# Mutations in a nanobody designed against a DUF3168 domain-containing protein

Target, a DUF3168 domain-containing protein from Pseudomonadota: MTNASFALQSAVFAALCADETMQSLVGVPPRLYDAVPPNPVFPYAVLGDGSETNAGTATEESSEHILTLTAWSQNGGHAESKSIADAIRFRLNNATLSLDGHALVDLRFVDCDYARQTDGETYSAKLRFRAVTEPI

Starting nanobody (VHH): EVQLAESGGGLVEPGGSLRLSCAASGRTISSYFMGWGRQAPGKQRELVATITNSGNAFYVDSVKGRFTISRDNAKNTVYLQMNSLKPEDTAVYYCNAFRFGAGYPPDDSWGQGTQVTVSS

The two are predicted to dock like this:
Amino acid sequence: MTNASFALQSAVFAALCADETMQSLVGVPPRLYDAVPPNPVFPYAVLGDGSETNAGTATEESSEHILTLTAWSQNGGHAESKSIADAIRFRLNNATLSLDGHALVDLRFVDCDYARQTDGETYSAKLRFRAVTEPI
Amino acid sequence: EVQLAESGGGLVEPGGSLRLSCAASGRTISSYFMGWGRQAPGKQRELVATITNSGNAFYVDSVKGRFTISRDNAKNTVYLQMNSLKPEDTAVYYCNAFRFGAGYPPDDSWGQGTQVTVSS
């Protein structure tokens, strides 16, 4: 039985990998990582920290997930990281995704934080999504 | 290192069907995401179908409903069933392997390609 959080993460990455806008922005296959390699090629996106919380009742199993994705850019400003964030949001918000061993009940965009890093060259966009899953 | 060999390409009329195969060697594909990309003359390569290590498939809009990606981990093989082919589908089709946690796979995670030509 695949863990619900892993099933969700896998489906999200596969959906983004098959997305035409993601391919135009972060390469083919899109540079989407769980663990960022040394000296990564910009731009890229990475799975950040998340959580899974019991959302079930006495009679119904359910999990609530917080899923984060961060886009990283070094293209002279916020425009590239914002474009990647928009592509991720557009593909995932309210998406229907097939998960191994689980049903995705809901997937919603929560917020995005944009930042310029202390090196003055690197820009980030950190997206948060809320998902609800149920076992099948 | 995963080595990939595509086959099954050919010439077909519009509306026809082809089934592509990708035989993997060197490593088993059970832990890999697999994909099919294509590259038409003068265009950049695009991934058109992706399948997770557990078998969930995802497609770009231009092929959704017409192409089906599948995998047989026991045979270390990935397939692309292409139905209702259009002239716009003419391209070299490449198999691709990648996985989480290892960083971006190098160029050697693509096969040599198989030509698909759709014309009257």

The site centered on a helical surface of the target that included Phe6, Ser10, Ala11, Phe13, Ala14, Ala15 and Cys17, flanked by loops carrying Pro29, Ser98 and Asp100. Residues are numbered sequentially along each chain, without an antibody numbering scheme. All structures and outcomes came from computational prediction, and none was measured experimentally. Each variant was made from, and compared with, the best design so far, termed the incumbent.

## 1. F58I and F98N

Together, F58I in CDR2 and F98N in CDR3 were predicted to impair binding severely. The binder's Phe58 had covered target Ala11, Ala14 and Ala15, while its Phe98 had rested against Cys17. The variant could not be placed reliably on the target. Removing two aromatic rings probably cost hydrophobic contact, although their separate contributions were unresolved, and the starting design was retained.

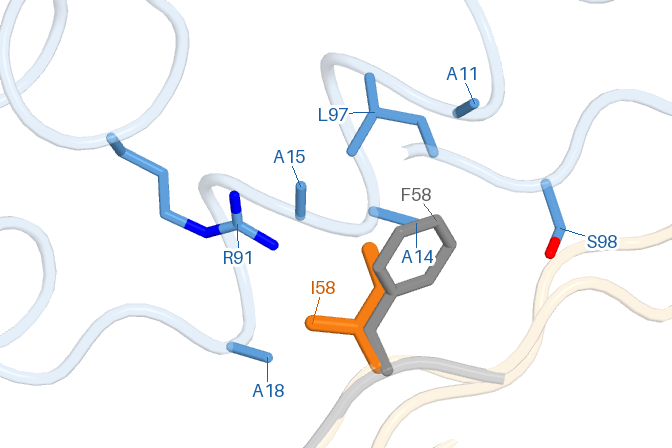
F58I, laid onto the earlier pose, is shown near target Ala11, Ala14 and Ala15, with the old side chain gray, the new one orange and target residues blue. Throughout, dashed lines are the polar contacts of just the one model drawn; some don't hold up in repeat predictions, and the text doesn't count them.

## 2. F58Y

F58Y was predicted to be beneficial. Tyrosine kept an aromatic ring against target Ala14 and Ala15 and formed a hydrogen bond to the backbone of target Ser98, though the Ala11 contact was absent in this model. The added hydroxyl plausibly tied the binder to the neighboring loop while the ring still covered the small, nonpolar alanines. This variant became the incumbent.

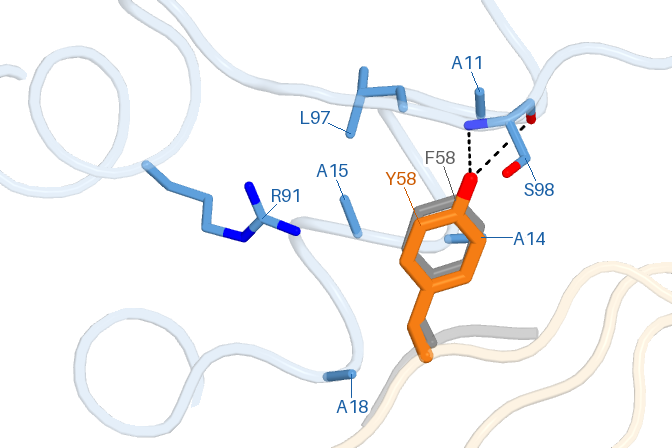
F58Y is shown with target Ala11, Ala14, Ala15, Leu97 and Ser98.

## 3. A102Y and G103N

The variant carrying A102Y and G103N in CDR3 was expected to be a stronger binder. Neither original residue had touched the target consistently, nor did the new Tyr102. Asn103, however, lay against target Phe13, and the binder's Phe100 gained contact with Ser10. Replacing glycine may also have restrained the loop, but neither mutation was tested alone. Both were carried forward.

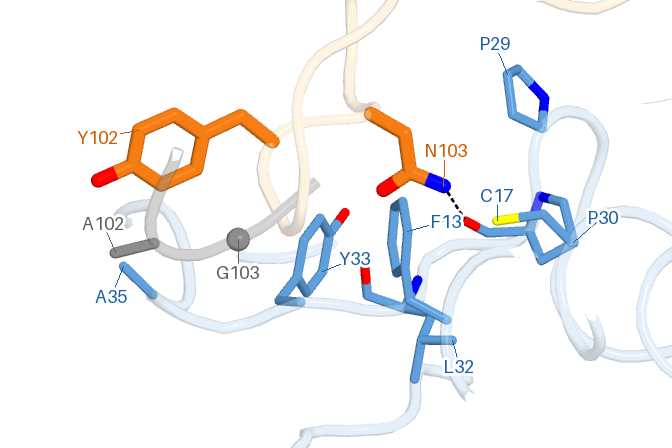
G103N and A102Y are shown near target Phe13, Tyr33 and Ala35, with the old binder laid onto the new pose.

## 4. D108R

D108R in CDR3 was predicted to be strongly deleterious. The binder's Asp108 had made no persistent target contact, whereas arginine reached target Pro29. Meanwhile, Thr50 in CDR2 lost its hydrogen bond to the target's Ala14 backbone and its packing against Cys17 and Ala18. The longer, oppositely charged side chain may have shifted the binder away from the helical surface. The incumbent stood.

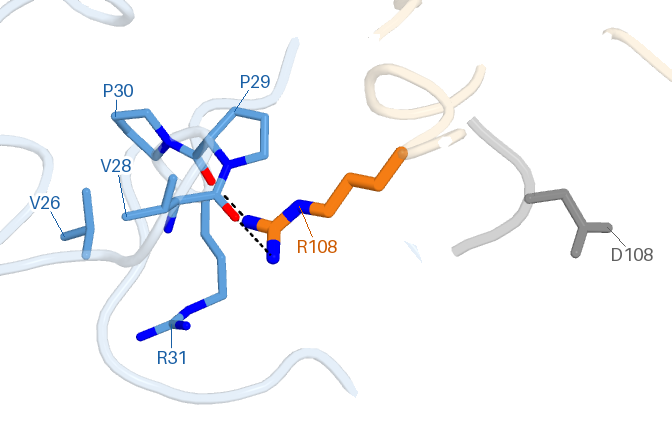
D108R is shown near target Val28, Pro29 and Pro30, with the old binder laid onto the new pose.

## 5. F100L

F100L was predicted to impair binding. In the incumbent, this CDR3 phenylalanine touched six target residues: Phe6, Gln9, Ser10, Phe13, Asp34 and Leu47. Leucine reached only Ser10 and Phe13. Although still hydrophobic, it apparently lacked the length and flat surface needed to fill this partly aromatic pocket, and phenylalanine was kept.

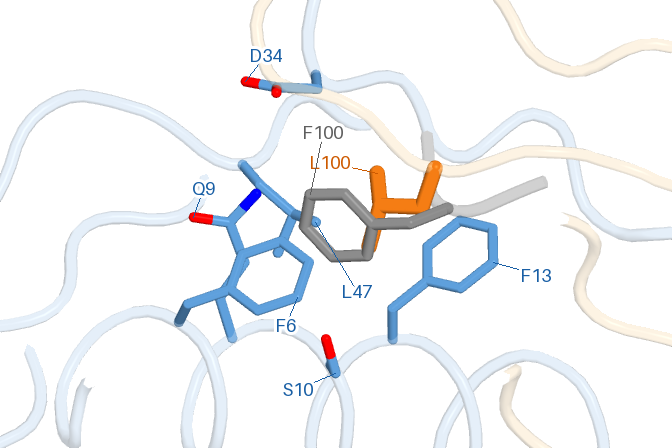
F100L is shown among target Phe6, Gln9, Ser10, Phe13, Asp34 and Leu47.

## 6. F98W

With F98W, the nanobody was expected to be a weaker binder. Its Phe98 by then lay against target Phe13, and tryptophan kept that contact while adding Cys17. The contacts did not explain the decline, though the bulkier indole may have fitted awkwardly. The mutation was discarded.

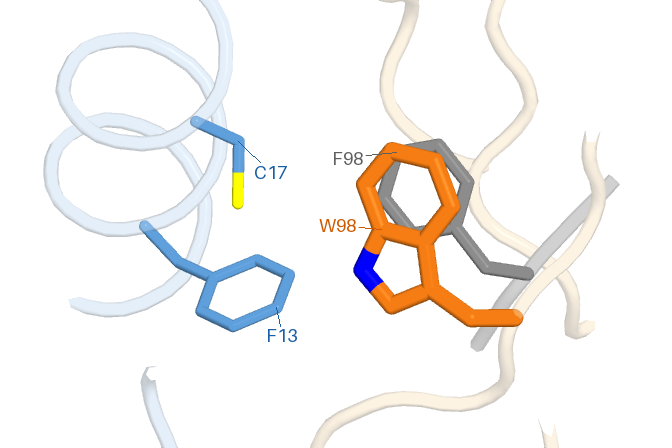
F98W is shown beside target Phe13 and Cys17.

## 7. S54Y and F100L

Combining S54Y in CDR2 with F100L was predicted to impair binding greatly. The binder's Ser54 had hydrogen-bonded to target Asp100; tyrosine touched that residue and Thr2 but lost the bond. The binder's Leu100 contacted only Phe13, and its Thr50 lost Cys17 and Ala18. The penalty exceeded that of F100L alone, suggesting that a large ring at position 54 added to the damage in this background. Neither mutation was kept.

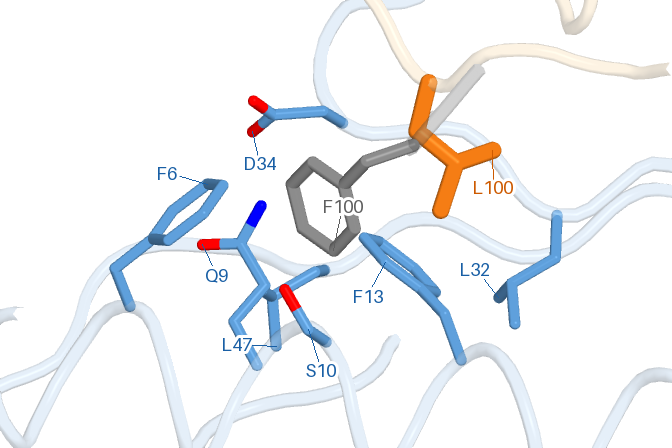
F100L is shown with target residues including Phe6, Phe13, Leu32 and Leu47.

## 8. Y58I and Y102K

The pair Y58I and Y102K was predicted to be highly deleterious. In the incumbent, Tyr58 spanned target Ala11, Ala14, Ala15 and Leu97 and bonded to the Ser98 backbone. Isoleucine, with neither ring nor hydroxyl, touched only Ala14 and Ala18. Lys102 merely grazed target Ala35, where Tyr102 had made no regular contact, and the binder's Thr50 lost its hold on Ala14, Cys17 and Ala18. The contacts pointed toward position 58 without isolating it, and the incumbent remained.

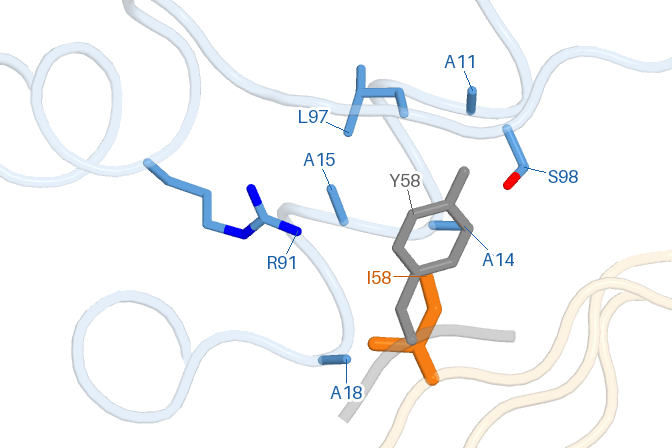
Y58I is shown with target Ala11, Ala14, Ala15, Ala18, Leu97 and Ser98.

## 9. N56S

N56S in CDR2 was predicted to improve binding. The incumbent's Asn56 had only rested against target Ser98, whereas serine also hydrogen-bonded to its backbone. The shorter side chain probably placed a polar group at a better distance from this loop. The binder's Ser54 lost its bond to target Asp100, apparently an affordable exchange, and the variant became the incumbent.

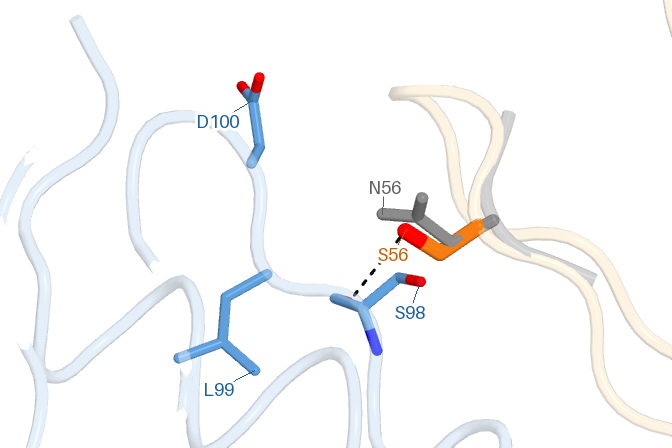
N56S is shown beside target Ser98, Leu99 and Asp100.

## 10. D108R

Introduced into the Ser56 background, D108R was again predicted to impair binding severely. Arginine touched target Pro29, which aspartate had not, while the binder's Thr50 again lost its bond to Ala14 and its contacts with Cys17 and Ala18. The repetition supported the inference that this peripheral contact came at the expense of central ones. Asp108 was retained.

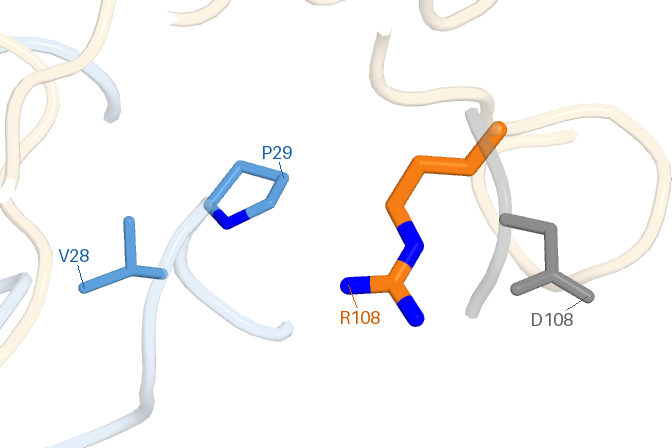
D108R is shown near target Val28 and Pro29, with the old binder laid onto the new pose.

## 11. F100L

On the same incumbent, F100L was predicted to be deleterious. Leucine kept target Phe6 and Phe13 but gave up Gln9, Ser10, Asp34 and Leu47. A new contact between the binder's Asn103 and target Tyr33 apparently did not compensate for the underfilled pocket, and the mutation was rejected.

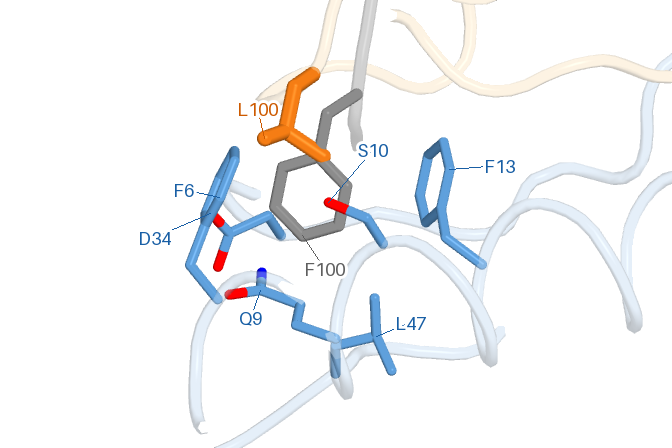
F100L is shown with target Phe6, Gln9, Ser10, Phe13, Asp34 and Leu47.

## 12. R99P

The CDR3 mutation R99P was expected to yield a weaker binder. Arg99 had only brushed target Phe13, and proline made no lasting contact. The larger changes lay next door: the binder's Phe100 lost target Asp34 and Leu47, and its Gly101 lost a backbone-to-backbone hydrogen bond with Asp34. Proline restricts backbone geometry and lacks an amide hydrogen, so it probably distorted the loop. Arg99 was kept.

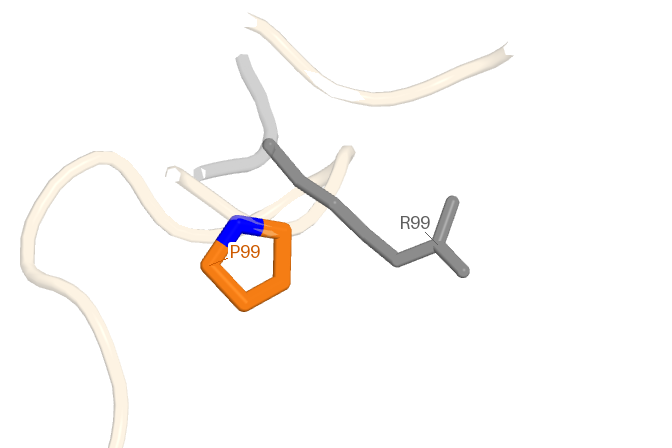
R99P is shown with no target residue close enough to be drawn.

## 13. F100L and D108R

F100L together with D108R was predicted to be strongly deleterious. Of the target residues that the binder's Phe100 had touched, leucine retained only Phe13. Arg108 contacted target Pro29 and hydrogen-bonded to the Pro30 backbone, yet the binder's Thr50 again parted from Ala14, Cys17 and Ala18. Each mutation had been unfavorable alone, and the extra bond did not rescue the pair. The incumbent was unchanged.

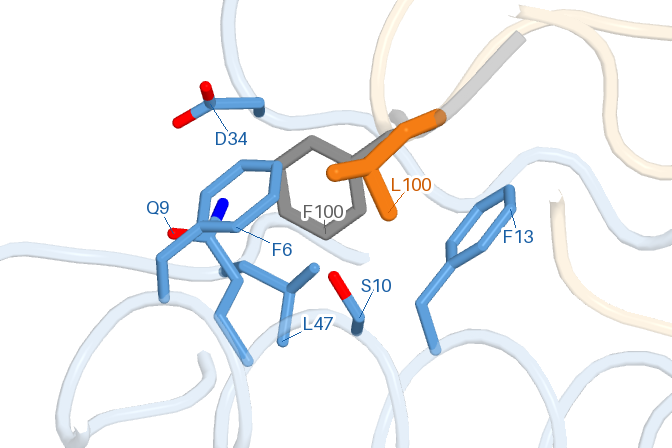
F100L is shown among target Phe6, Gln9, Ser10, Phe13, Asp34 and Leu47.

## 14. S56L and Y58M

The variant with S56L and Y58M was expected to be a much weaker binder. Leu56 touched target Ala11 and Ser98, and Met58 kept only Ala14 and Ala15, so both hydrogen bonds to the Ser98 backbone disappeared. The binder's Thr50 also lost Ala14 and Ala18, and its Phe100 lost Ser10. Nonpolar side chains apparently could not replace the two hydroxyls, though the cost could not be divided between them. Both mutations were dropped.

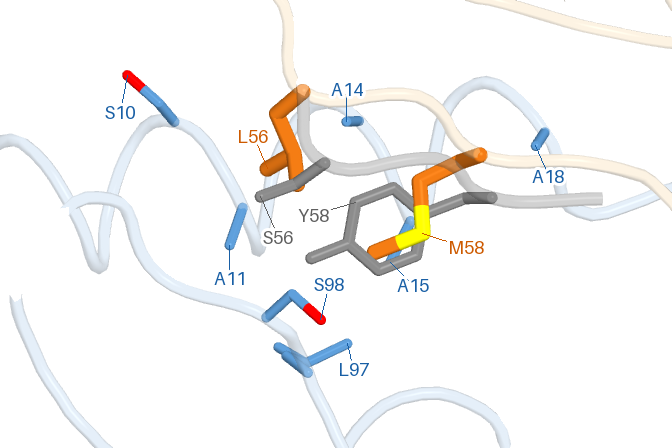
Y58M and S56L are shown near target Ala11, Ala14, Ala15, Leu97 and Ser98.

## 15. F33Y

F33Y in CDR1 was predicted to impair binding. The binder's Phe33 had packed against target Ser10, Phe13 and Ala14. Tyrosine kept the latter two and hydrogen-bonded to Ser10, while the binder's Tyr58 lost Ala11. The new bond may not have repaid the cost of accommodating a hydroxyl in this close-packed region, and Phe33 stayed.

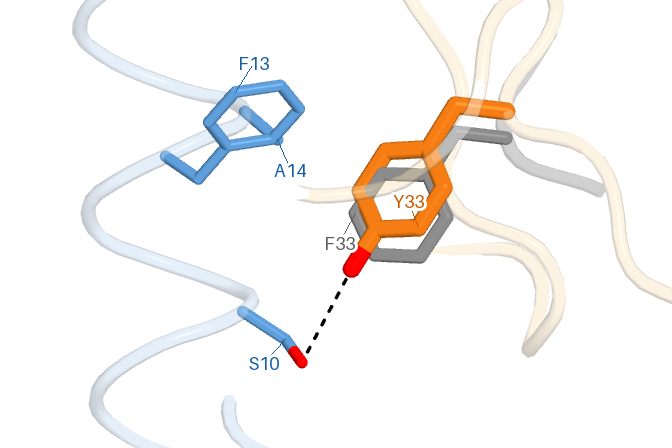
F33Y is shown against target Ser10, Phe13 and Ala14.

## Final design and target preferences

The best design was variant 9, carrying N56S, F58Y, A102Y and G103N. It had a confidently modelled interface and was expected to be a much stronger binder than the starting nanobody.

Final sequence: EVQLAESGGGLVEPGGSLRLSCAASGRTISSYFMGWGRQAPGKQRELVATITNSGSAYYVDSVKGRFTISRDNAKNTVYLQMNSLKPEDTAVYYCNAFRFGYNYPPDDSWGQGTQVTVSS

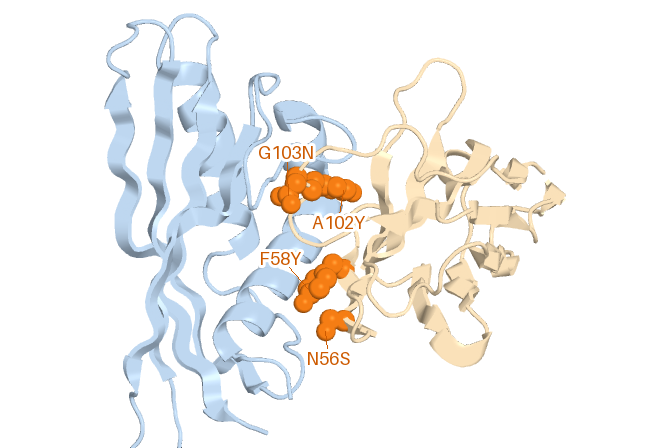
The final complex is shown with the target pale blue, the binder pale orange and side chains that differ from the start as orange spheres.

The predictions favored aromatic coverage of the target's helical surface. Phenylalanine was preferred to leucine at binder position 100, in the pocket around target Phe6, Phe13 and Leu47, to tyrosine at 33 and to tryptophan at 98. At the edge, they favored hydroxyls reaching the target's Ser98 backbone, from a small serine at 56 and a tyrosine at 58 that also covered the alanine patch. Tyr102 and Asn103 were favored as a pair.

The predictions argued against proline at 99, arginine at 108 and combinations placing tyrosine at 54 or aliphatic residues at 56 or 58. New contacts were a poor trade when they accompanied loss of the binder's Thr50 contacts with target Ala14, Cys17 and Ala18, which were disrupted in every severely impaired variant that could be placed on the target.